# Substitutions in a nanobody against a Massilia protein

The starting design is a nanobody (VHH) modelled against a nuclear transport factor 2 family protein from unclassified Massilia, resting across the target's helices and strands.

Target: MPNHVPAEIADAEARLHEAMLASDLTVLDELIDHGLIFTNHLGQVFGKHDDLDTHRSGLLRLARMDPSEMRVVVDGDCAIVSVRVAVAGQFGRSPFSADLRYSRVWRRAPDGAWRLVAAHASEIRAPAP

Starting design: QVQLVETGGGLVQPGGSLKLSCAASGSISNFLSMGWYRQAPGKQRELVATMLINGTIYSEDSVKGRFTISRDNAKNTVYLQMNSLKPEDTAVYYCNAVGRDENFDEYWGQGTQVTVSS

Predicted structure:
């Protein structure tokens, strides 16, 4: 597996993180494919509107997203991303932080734009003290 | 009209474990988030852990690795497994849920006391 992160994918990831930080519904709507598939750890399937509702509600307000350990595999019009993201912000009025692993699948549309077609976030847990 | 009912609180020694349960009933069958807050005497209510509908979990740093949140969406139930309990975890624990109605209404349970004392 190459360690190189293609510039187009790095840019898509950066745009996504910037939009999440700003809760920018217009940019999120542009970046997320209409057919987005999330499968949560309970085996339930959710879509684009679930993610948009989270940002629209104001429940999650992110202040910081620090990516690391990004790995990308590109095959034609498909890019598979694994990235570790340290996040901080507020949930409701409560501060939080999380160390998350995102798995994302991007697809290049006929217009040349990369759109997010699948995503999952898992928490990276420290061992119990 | 939504009701959240917590169970599972109690008195436990340091190092012990408890499992909290919160079942939602009423007119809303799908929640944007379900989770747990706690309030110790003289302190502000703080987030313990919450799970969004897409499975993303947010939790307070002091409970990471010790507390595990899970949901059974078919039963509209959220759980909090609390391990390695410390006296600092003593608080009233409140179930919280956010609905997917037009206003994203927030619902709270009555709270259940967790006391960690030798």

Numbering is sequential along each chain and follows no antibody scheme. The binder's CDR2 spans hydrophobic target residues, including L60, F91 and F96, and the acidic D50 and D51. CDR1 and CDR3 meet the target's helical stretch around D53, while the framework reaches target S94, S97 and E123. All structures here are predictions, and the binding outcomes are computed from them rather than measured.

## Trial 1: Y58L

Q: What happens when leucine replaces Y58 in the binder's CDR2?

A: Computed binding goes up, making this the running best. Tyrosine lies against target L60, F91 and F96; leucine keeps only the phenylalanines. The pose shifts, bringing binder L32 onto target L59 and binder S33 onto target F91, though some other contacts disappear. The smaller side chain may let the binder settle more comfortably on this hydrophobic patch.

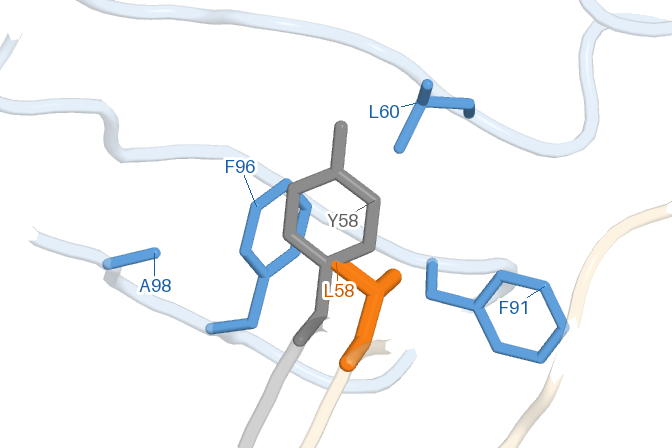
Y58L is shown with the old side chain gray, the new one orange, and target L60, F91, F96 and A98 blue. Throughout, dashed lines are the polar contacts of just the one model drawn; a bond that most other predictions lack is treated as absent in the text.

## Trial 2: N54S

Q: How does serine compare with asparagine at CDR2 position 54?

A: Predicted affinity is lower, so asparagine stays. It hydrogen-bonds to target D51 and touches target D50 and T54, whereas serine meets target F38 instead. Serine is probably too short to hold the helix in the same way.

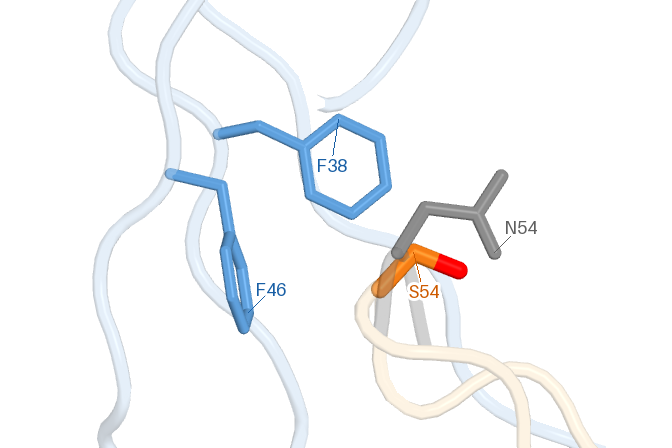
N54S is shown near target F38 and F46, with the old binder laid onto the new pose.

## Trial 3: I53F

Q: What follows from exchanging the binder's I53 for phenylalanine?

A: A large predicted loss follows, and the substitution is dropped. Isoleucine rests against target D50, but the variant cannot be placed reliably. The ring may be too bulky, although there are no dependable contacts to confirm this.

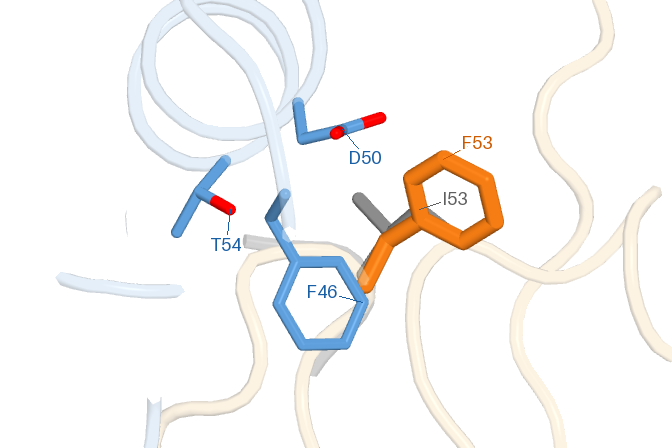
I53F is shown with target F46, D50 and T54.

## Trial 4: I53V, T56M and F104Y

Q: How do I53V and T56M in CDR2 fare alongside F104Y in CDR3?

A: Together they give a predicted gain and are carried forward. Valine keeps the contact with target D50, and tyrosine keeps that with target S57. Methionine grazes target L60, where threonine has no steady partner. Binder N54 also gains a backbone hydrogen bond to target T54. No single substitution can be credited.

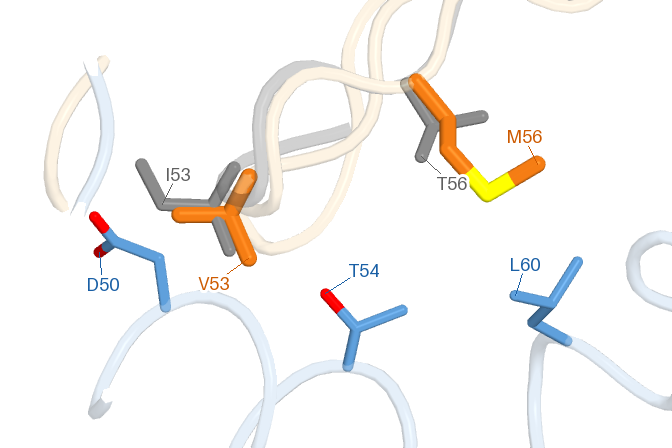
I53V and T56M are shown with target D50, T54 and L60.

## Trial 5: T50W

Q: What does tryptophan do in place of CDR2's T50?

A: It makes a poorer predicted binder and is set aside. Tryptophan keeps threonine's contact with target F91 and adds target S94, but binder V98 loses target L59. The large ring may disturb neighbouring packing.

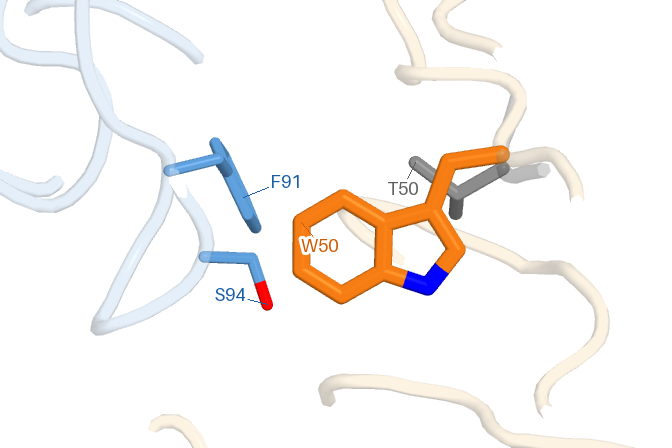
T50W is shown with target F91 and S94.

## Trial 6: N54S, S59R and Y104R

Q: What comes of combining N54S and S59R in CDR2 with Y104R in CDR3?

A: Computed binding goes down, and none is kept. Binder S54 retains target T54 but lacks asparagine's hydrogen bond to target D51. Position 59 trades a faint contact with target S97 for a salt bridge to target E123, while binder K64 loses its own bridge there. Position 104 still meets target S57. The loss agrees with trial 2, though the causes cannot be separated.

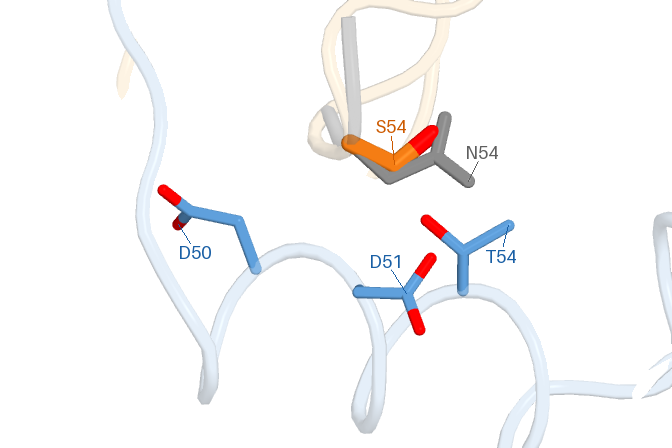
N54S is shown with target D50, D51 and T54.

## Trial 7: G99A

Q: How does the binder respond to alanine in place of CDR3's G99?

A: The substitution is predicted to be tolerated, leaving the running best as it is. Neither residue steadily contacts the target, so the added methyl group seems to have little to act on.

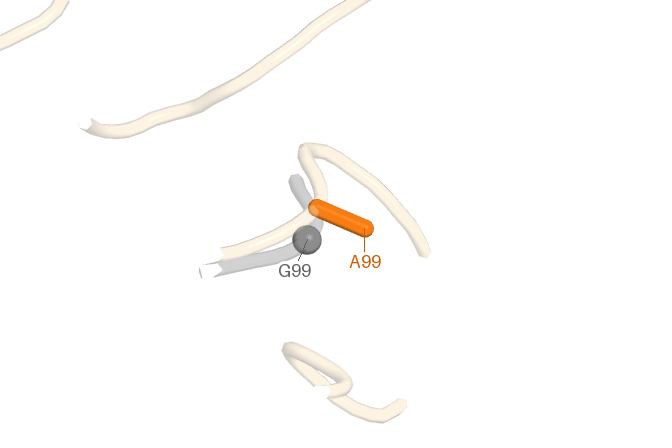
G99A is shown, with no target residue close enough to draw.

## Trial 8: R100S

Q: What is the effect of changing CDR3's R100 to serine?

A: It is predicted to be damaging, so arginine remains. Its salt bridges to target D50 and D53 vanish, and serine finds no steady partner. A long, positive side chain appears to suit this acidic helix.

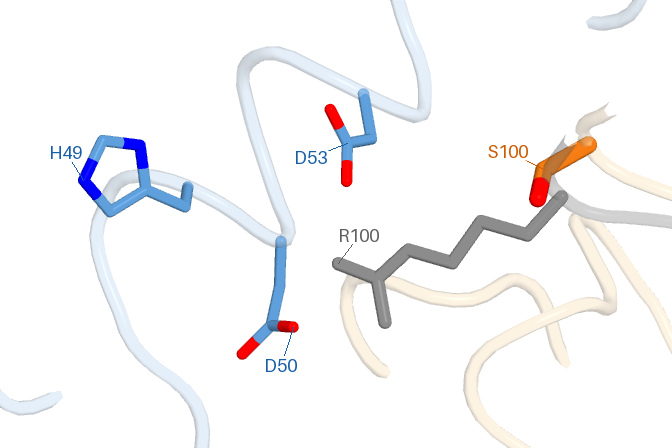
R100S is shown with target H49, D50 and D53.

## Trial 9: T50D

Q: How does aspartate fare at binder position 50?

A: Predicted affinity is about the same, and threonine is retained. Contact with target F91 fades and some packing elsewhere is lost, while binder Y37 gains a hydrogen bond to target S94 and binder R71 reaches target F46. These changes may offset one another.

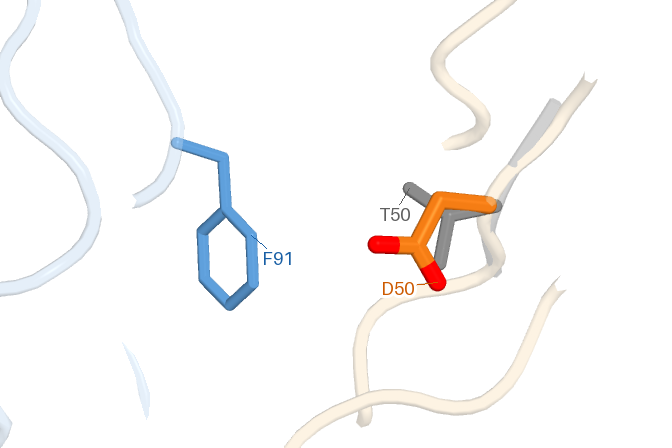
T50D is shown with target F91.

## Trial 10: S59Y

Q: What if CDR2's S59 becomes tyrosine?

A: Computed binding hardly moves, and serine stays. Serine only brushes target S97, and tyrosine makes no lasting contact. Binder K64 exchanges its salt bridge to target E123 for a hydrogen bond to target S97, apparently at little net cost.

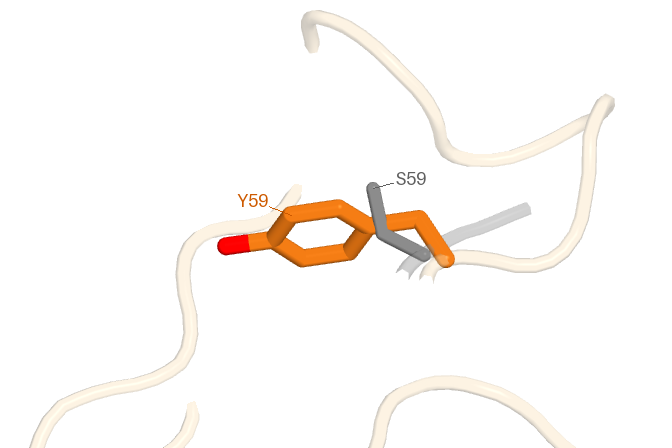
S59Y is shown, with no target residue close enough to draw.

## Trial 11: T50A, L52A and N54D

Q: What results from making T50A, L52A and N54D together in CDR2?

A: Predicted affinity is far lower, and the set is discarded. Both alanines still touch target F91, but position 52 loses target L60. Aspartate gives up asparagine's hydrogen bonds to target D51 and T54 and only skims target F38 and A121. Repulsion from the acidic helix is plausible, but this trial cannot apportion the loss.

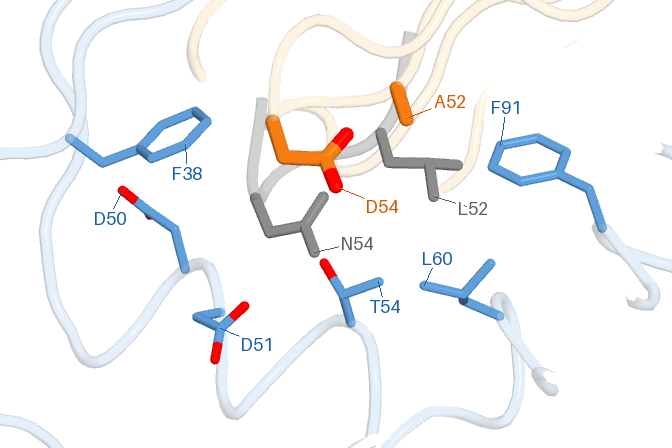
N54D and L52A are shown with target F38, D50, D51, T54, L60 and F91.

## Trial 12: L58F

Q: How does phenylalanine compare with leucine at binder position 58?

A: It brings a predicted loss, so leucine stays. The ring adds target L60 to the contacts with F91 and F96, but binder N54 loses its backbone hydrogen bond to target T54. Like the original tyrosine, it touches more of the patch yet seems to fit less well.

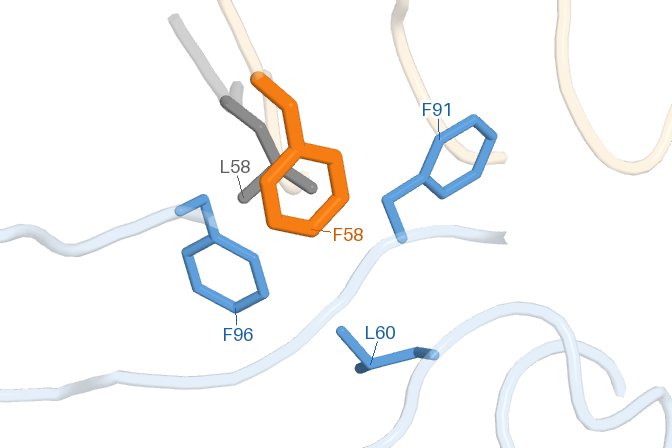
L58F is shown with target L60, F91 and F96.

## Trial 13: L52A

Q: What does the CDR2 substitution L52A do alone?

A: Computed binding goes down sharply, and leucine is kept. Leucine spans target L60 and F91, while alanine reaches only F91. Binder N54 also loses its hydrogen bond to target D51, suggesting that leucine helps position the loop. This substitution could explain much of trial 11.

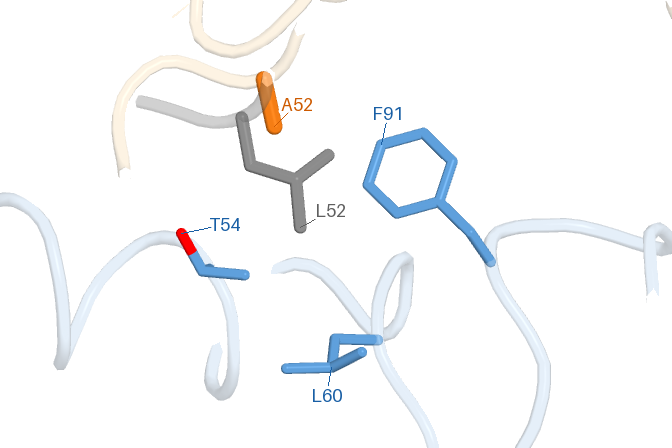
L52A is shown with target T54, L60 and F91.

## Trial 14: V98I

Q: What happens when CDR3's V98 becomes isoleucine?

A: The result is a better predicted binder and the new running best. Isoleucine keeps valine's contact with target L59 and also reaches target F91. Its extra carbon probably fills space between these hydrophobic side chains.

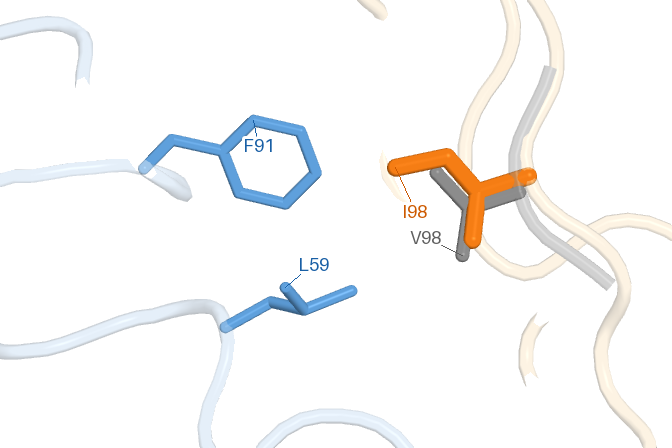
V98I is shown with target L59 and F91.

## Trial 15: V53R

Q: How does arginine fare in place of the binder's V53?

A: Predicted affinity is lower, so valine remains. Arginine still lies against target D50 and adds salt bridges to target D50 and D53. However, binder R100 loses its bridge to target D50, and binder T50 leaves target F91. The arginines may be competing for the same charge.

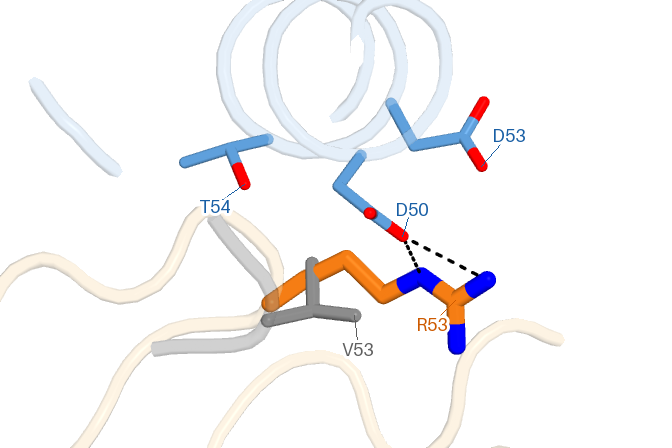
V53R is shown with target D50, D53 and T54.

## Trial 16: L58F

Q: What does L58F do now that the binder carries I98?

A: It causes a large predicted loss and is dropped. Phenylalanine again adds target L60 to F91 and F96, but binder L52 loses target L60, binder I98 loses target F91, and binder D61 loses its hydrogen bond to target S97. The ring appears to displace useful neighbours.

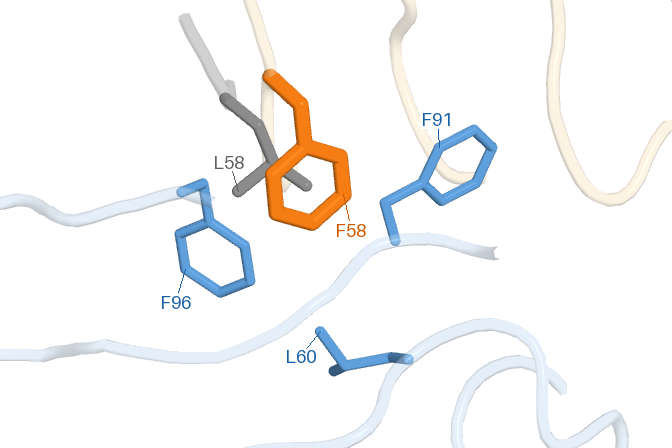
L58F is shown with target L60, F91 and F96.

## The resulting design

The overall best comes from trial 14 and carries I53V, T56M, Y58L, V98I and F104Y. It is a far better predicted binder than the start, with a confidently modelled interface.

Final design: QVQLVETGGGLVQPGGSLKLSCAASGSISNFLSMGWYRQAPGKQRELVATMLVNGMILSEDSVKGRFTISRDNAKNTVYLQMNSLKPEDTAVYYCNAIGRDENYDEYWGQGTQVTVSS

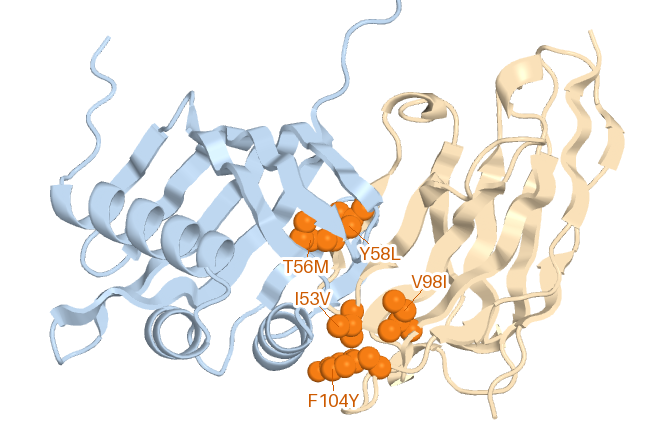
The final complex is shown with the target pale blue, the binder pale orange, and side chains that differ from the start as orange spheres.

## What this target wants from a binder

Against the target's hydrophobic L59, L60, F91 and F96, the predictions favor aliphatic side chains: leucine at binder positions 52 and 58, and isoleucine at 98. Along the acidic helix, they favor binder N54 hydrogen-bonding to target D51, binder R100 pairing with target D50 and D53, and valine or isoleucine at binder position 53.

They disfavor trimming binder L52, N54 or R100, placing aromatic rings at binder positions 50, 53 or 58, and adding arginine at 53. In these models, an added contact tends to help only when the neighbouring ones survive.